# Editing a minibinder against an HTH MarR-type protein

The target is a bacterial HTH MarR-type domain-containing protein.

Target sequence: MAQDPAPTPPAGADVDADALDRIVGQWRRERPDLDPSPMHVIGRISRLHWALEERLLRVFGRYDMGRGEFDVLATLRRSGAPFELNAGELSGSTMVTSGAVTKRVDRLERAGLVTRRAAEGDARGRLIRLTDQGRELIDDLVGEHLDNESHLLAGLTPDEQATLTHLLRKLGRTLPD

Starting binder: SEREKEIKEIIYLLKALKYGIENSTDDVEDAIKNGLPESIVRKHASKLEYNIERFESAQEKLKKALQ

Structure prediction before any mutation:
Amino acid sequence: MAQDPAPTPPAGADVDADALDRIVGQWRRERPDLDPSPMHVIGRISRLHWALEERLLRVFGRYDMGRGEFDVLATLRRSGAPFELNAGELSGSTMVTSGAVTKRVDRLERAGLVTRRAAEGDARGRLIRLTDQGRELIDDLVGEHLDNESHLLAGLTPDEQATLTHLLRKLGRTLPD
Amino acid sequence: SEREKEIKEIIYLLKALKYGIENSTDDVEDAIKNGLPESIVRKHASKLEYNIERFESAQEKLKKALQ
């Protein structure tokens, strides 16, 4: 079922209350023996992840690609001229297998955005490089992507964004890979 | 119009999710071909299932926008 929940708020509800506030309130009534307060954090991280990802994917879709394709192009672009890496380096940076990287690269090569060549002195090694078209596309896309991210964060002040960054980093340090 | 802008944005999302489905399908196939542990295969299968659910959700939004 791919439906968003859209409950009607009760009359007199706090206008700043969101769905998580209502869910926590329900649990406090039904299981007063439990502390549901962690849901305020974990539930909001989960909901924000999905909401933000959809808004990022829309930008990628304008360029006729998905996140996986964007990640490959962005990794090549960030590596500096000549914008060329082997599959292992791409795999390590994008957190997918080198086989999975190869399939994404196949798609990008068919689109004219990357090329492949044999590494000198290693007949098994393949180097993946941005084409001029690929570099121009990813340069434009990264600009649009960052503008979109700035808009998505605009409800927070710069100090609030810095605090959020710190707290997320702190939380992430205690979780396994 | 605002309705047309909304529809266009949903279509962009559907396009991106199409690639997500293709990539996660390929990842399942690759994991099986290479004899990777069942836990890795299941991880990729869960990503595939998730991408399909998001695609279906976006399609429902499109249906609502078209009435």

All structures and effects on binding described here come from computation rather than experiment.

1. The first round made Y12->D in the starting binder, which served as the reference, or best design so far. Y12, on binder helix 1, lay against target R58, G61 and R62. The variant ranked about level and was not kept. Aspartate touched the same residues, and binder E9 gained a salt bridge to target R58. Negative charge beside two arginines may have offset the lost ring.

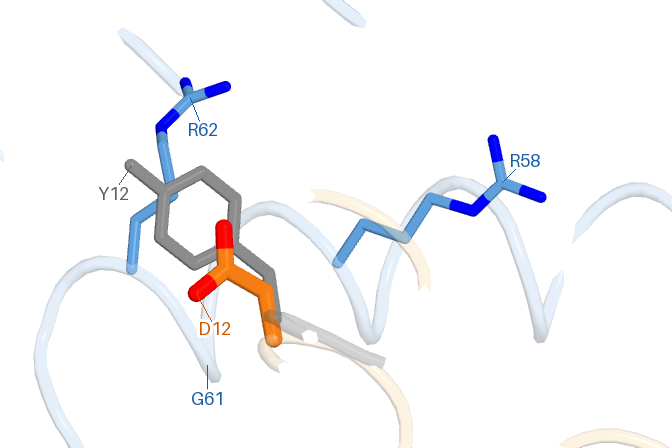
Y12->D beside target R58, G61 and R62, with the old side chain gray, the new one orange and target residues blue. The close-ups each come from a single predicted structure, whose polar contacts are dashed; some don't hold up in repeat predictions, and the text doesn't count them.

2. On helix 2, R54->K was paired with S57->R. R54 only grazed target E54, and S57 had no lasting contact. Predicted binding hardly moved, so the reference stayed. K54 leaned on target W50, while R57 found no regular partner.

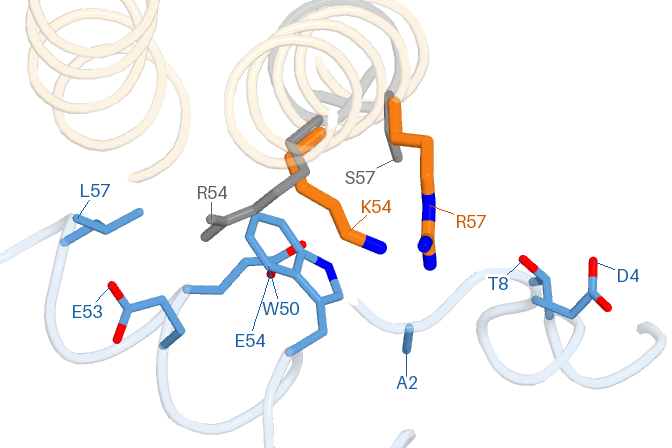
R54->K and S57->R, with target residues including W50, E53, E54 and L57.

3. Next came N23->H and E56->I. N23, on helix 1, hydrogen-bonded to target E69 and R107 and touched R104, while E56, on helix 2, had no steady partner. The pair was predicted to impair binding and was dropped. H23 still reached E69 and R104 but lost the bond to R107, a plausible cost. I56 made no lasting contact, though its share of the effect was not isolated.

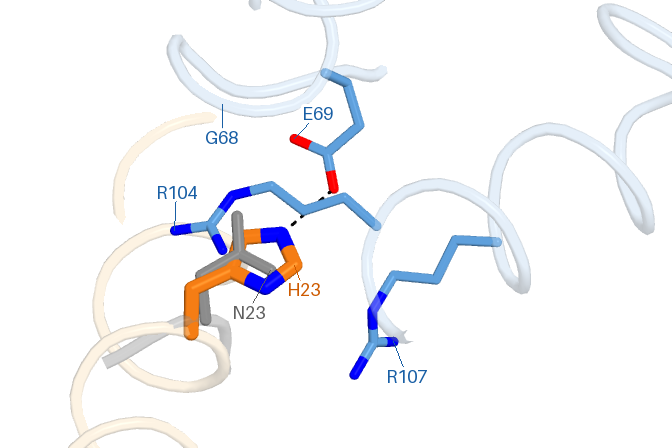
N23->H among target G68, E69, R104 and R107.

4. Y12->K replaced the ring resting on target R58, G61 and R62. By the model, this design was far less likely to bind, and it was discarded. It could not be placed reliably on the target. Since aspartate had been tolerated here, repulsion between lysine and the arginines seemed the likely cause.

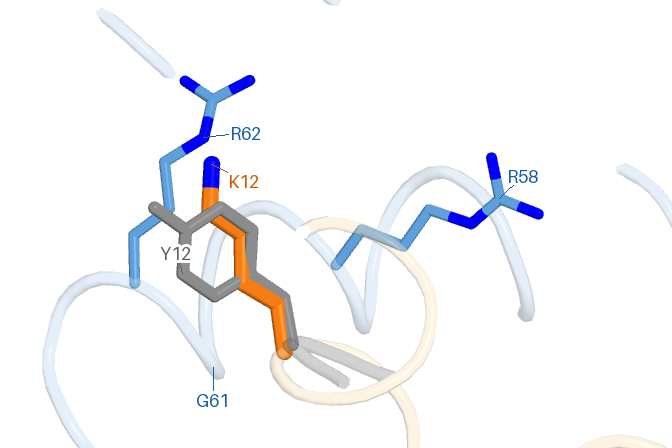
Y12->K with target R58, G61 and R62.

5. This round combined L13->H and D26->Y on helix 1. L13 touched target E54 and L57, while D26 lay against K103 and formed a salt bridge with R107. The ranking was essentially unchanged, and neither edit was kept. H13 added contact with R58, and Y26 met G99, A100 and K103, hydrogen-bonding to the G99 backbone. These gains may have been cancelled by the loss of two salt bridges, D26's own and binder E29's to target K103.

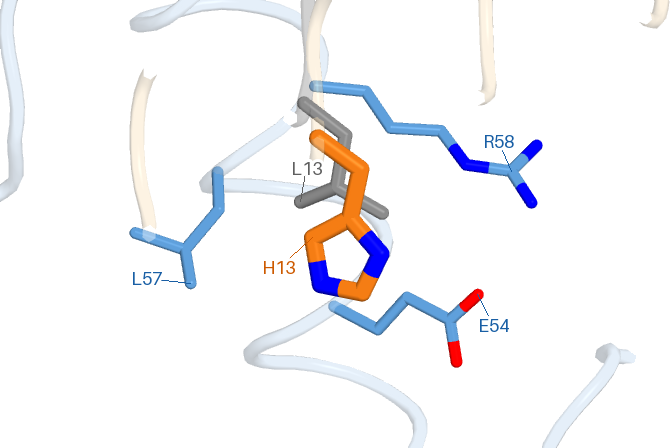
L13->H near target E54, L57 and R58.

6. Y12->L was tried with A16->R, altering the ring against target R58, G61 and R62 and the small helix 1 residue against target L57. The result was expected to be a much weaker binder and was set aside. Its position on the target was uncertain. Arginine may have crowded the space alanine occupied, and leucine offered neither a ring nor an acid, but the two effects could not be separated.

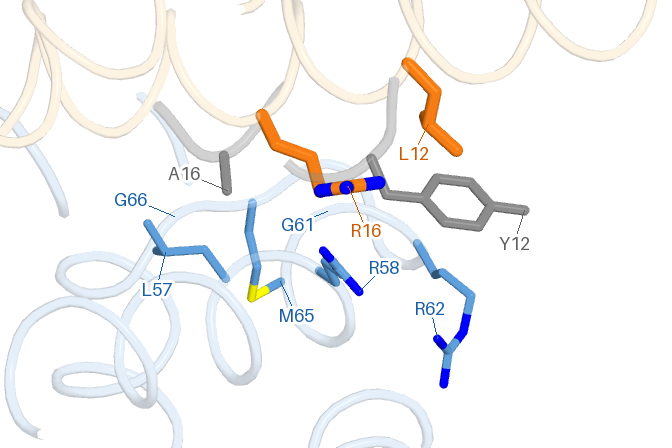
A16->R and Y12->L, with target L57, R58, G61, R62, M65 and G66.

7. E9->R and Y19->A both fell on helix 1. E9 touched target R58 and paired with R62. Y19 hydrogen-bonded to target D64, including its backbone, and covered M65, G66 and R107. The variant ranked lower and was dropped. No dependable binding arrangement emerged. A positive charge facing arginines, the removal of a broad ring, or both could have been responsible.

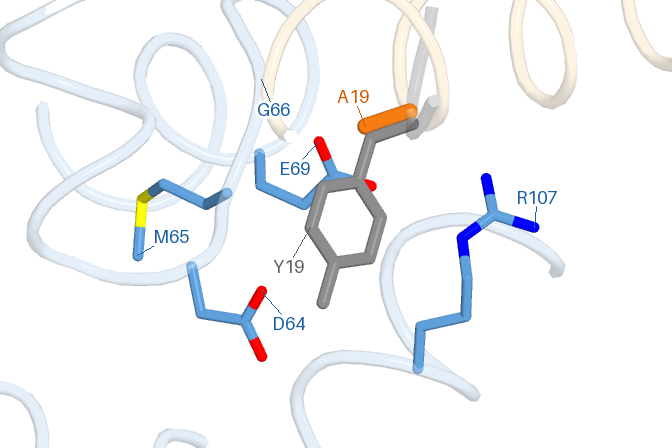
Y19->A with target D64, M65, G66, E69 and R107.

8. The edits here were D30->E on helix 1 and R54->M on helix 2. D30 hydrogen-bonded to target T97, and R54 skimmed target E54. Together they were predicted to improve binding greatly, and both entered the reference. E30 lay along target T97, G99 and A100 and formed a salt bridge with K103, while M54 settled against target W50, E53 and E54. Binder D27 also gained contact with target V96, and binder Y50 with target H49. The longer acid's reach and methionine's flexible, nonpolar fit against tryptophan may both have helped.

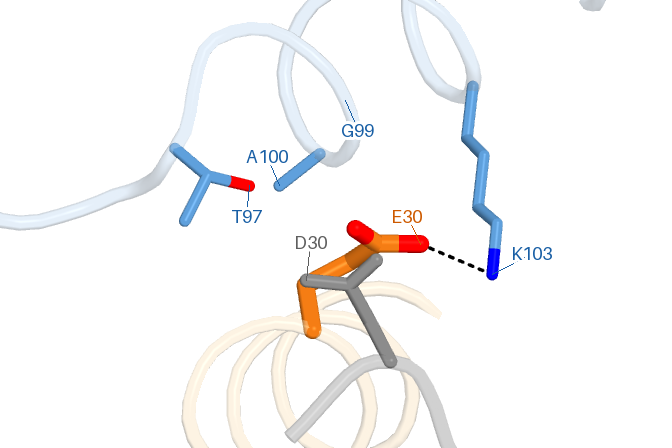
D30->E beside target T97, G99, A100 and K103.

9. Y50->F and E53->A changed binder helix 2. Both old residues touched target W50, and Y50 also lay against and hydrogen-bonded to target H49. This design was expected to be a stronger binder and became the reference. F50 lost the hydrogen bond but touched target H49, W50 and E53, and A53 stayed against W50. A less polar surface probably suited the tryptophan, and removing an acid may have eased repulsion from nearby target glutamates.

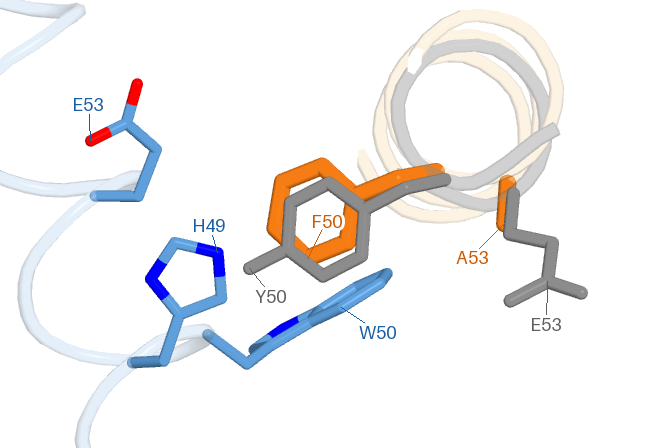
Y50->F and E53->A beside target H49, W50 and E53.

10. Y19->F removed a hydroxyl from the residue that now hydrogen-bonded to target D64 and touched M65, G66, E69 and R107. By the model, binding was about as likely as before, so tyrosine stayed. F19 lost the hydrogen bond and the R107 contact but kept the rest, suggesting that the ring mattered more than its hydroxyl.

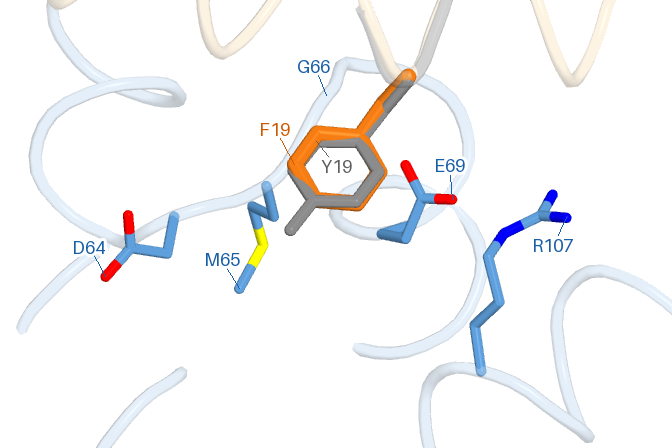
Y19->F with target D64, M65, G66, E69 and R107.

11. On helix 1, E22->Q accompanied E30->D. E22 formed a salt bridge with target R107, and in this reference E30 rested only on G99. The design ranked alongside the reference, which was retained. Q22 merely brushed R107, and D30 made glancing contact with T97, G99 and A100. The bridge appeared dispensable, and the tolerated return to aspartate hinted that M54 had mattered in round 8.

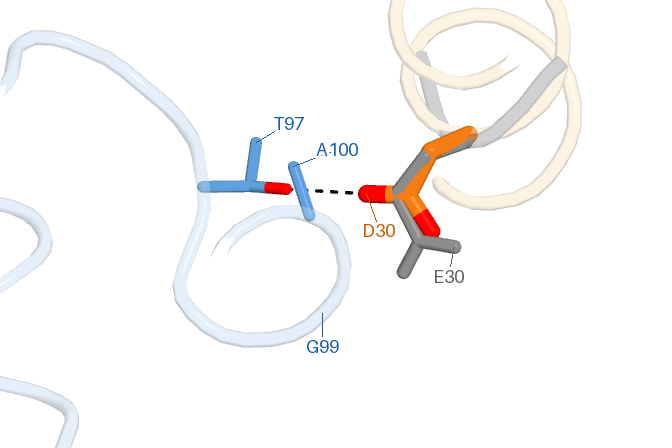
E30->D near target T97, G99 and A100.

12. Y12->G and E30->I altered the binder's contacts with target R58, G61 and R62 and with target G99, respectively. The pair ranked far lower and was rejected. G12 retained only a faint touch on G61, whereas I30 met G99, A100 and K103. The stripped arginine contacts and glycine's tendency to loosen helices made position 12 the likelier cause, although I30 could have contributed.

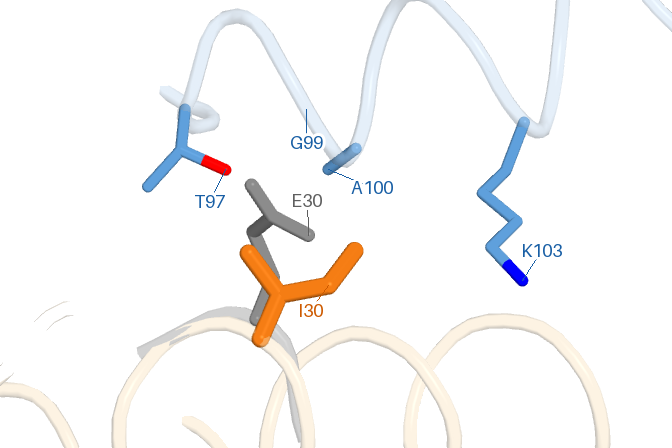
E30->I with target T97, G99, A100 and K103.

13. E22->R and E30->R reversed two charges, one paired with target R107 and one beside target G99. The model made this design less likely to bind, and it was not kept. R22 scarcely reached R107, R30 touched G99 and A100 but brought its charge close to K103, and binder D26 lost contact with K103. Repulsion from this basic patch was the probable explanation.

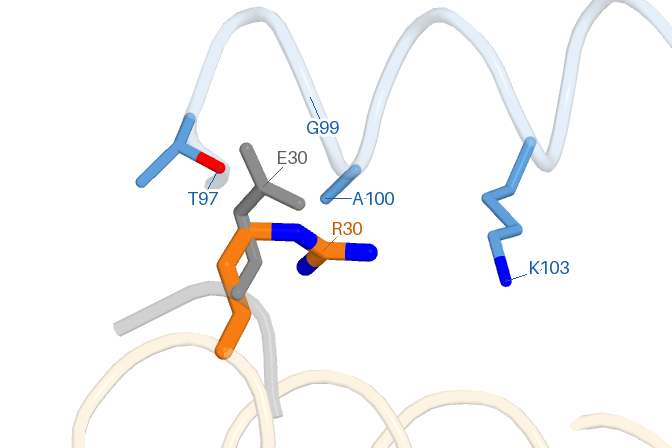
E30->R with target T97, G99, A100 and K103.

14. I32->K changed a helix 1 residue with no lasting target contact. It was predicted to improve binding and joined the reference. K32 made no steady contact either, so the contacts did not explain the gain. Lysine may simply have suited the binder's own surface better.

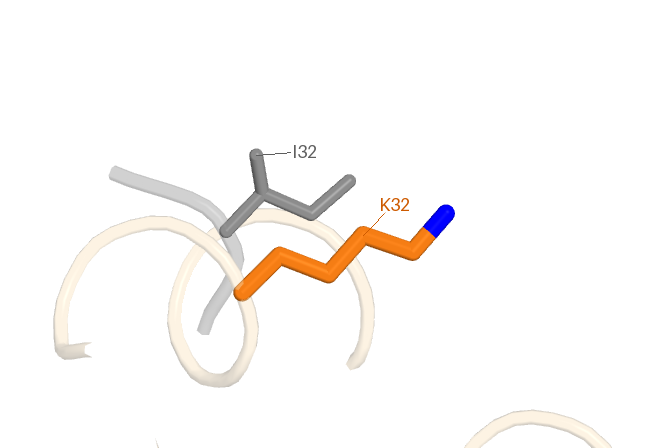
I32->K, with no target residue close enough to be drawn.

15. D26->N and E30->Q exchanged acids for amides. Both acids now formed salt bridges with target K103, and E30 also lay along T97, G99 and A100. Predicted binding was similar, and the reference stood. N26 still touched K103 and Q30 kept the other three contacts, but both bridges disappeared, as did binder D27's contact with target V96. Neutral polar side chains apparently sufficed here.

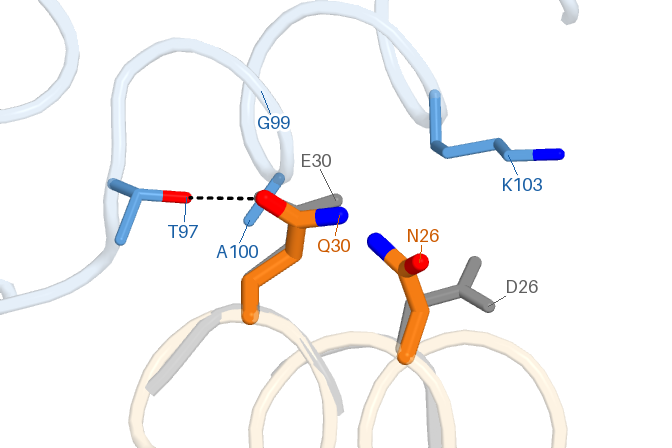
E30->Q and D26->N beside target T97, G99, A100 and K103.

16. K43->T replaced a helix 2 lysine that only just reached target D177. The edit left the ranking about the same and was not adopted. T43 had no regular partner, suggesting that the fleeting contact had contributed little.

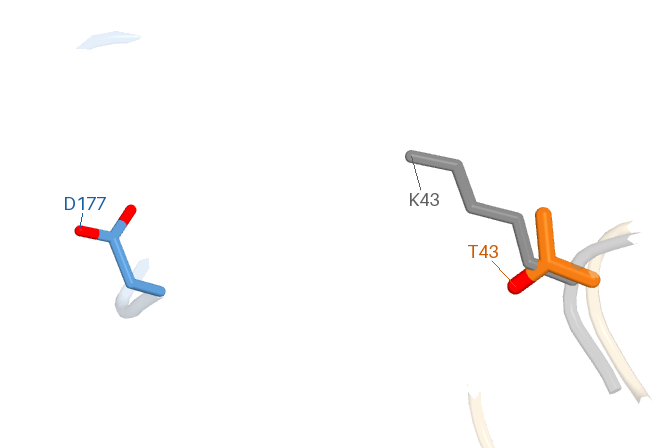
K43->T with target D177.

The best design was the reference from round 14, carrying D30->E, I32->K, Y50->F, E53->A and R54->M. It ranked far above the start, with a confidently predicted interface.

Final binder: SEREKEIKEIIYLLKALKYGIENSTDDVEEAKKNGLPESIVRKHASKLEFNIAMFESAQEKLKKALQ

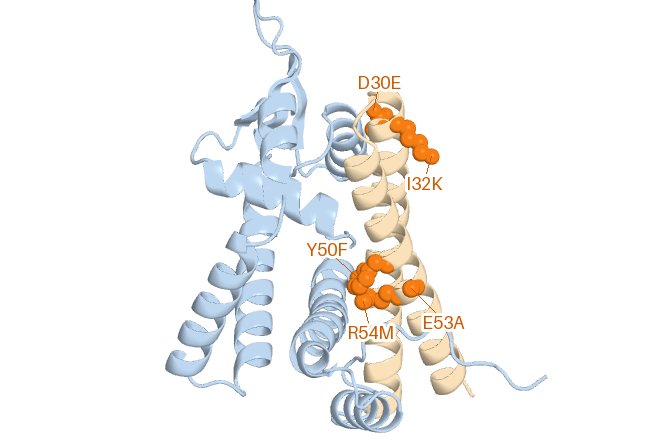
The final complex, with the target pale blue, the binder pale orange and side chains that differ from the start as orange spheres.

The predictions favor a binder whose first helix presents acidic or neutral groups to the target's two basic patches. Against target R58 and R62, they favor glutamate at binder position 9 and tyrosine or aspartate at 12. Toward target K103, R104 and R107, the best design used acids at 22, 26, 27 and 30, although amides were tolerated at 22, 26 and 30. Between the patches, the preferred arrangement has L13, a small A16 and L17 against target L57, an aromatic ring at 19 over the target's D64–G66 loop, and N23 hydrogen-bonding to target E69.

On helix 2, the predictions favor nonpolar side chains around target W50, namely F50, A53 and M54, though each was introduced alongside another edit. They also favor lysine at 32, away from the interface. Above all, they argue against positive charge facing either basic patch, most clearly at position 12. On the less direct evidence of paired edits, they also discourage leucine or glycine at 12, a bulky residue at 16, loss of the ring at 19 and histidine at 23.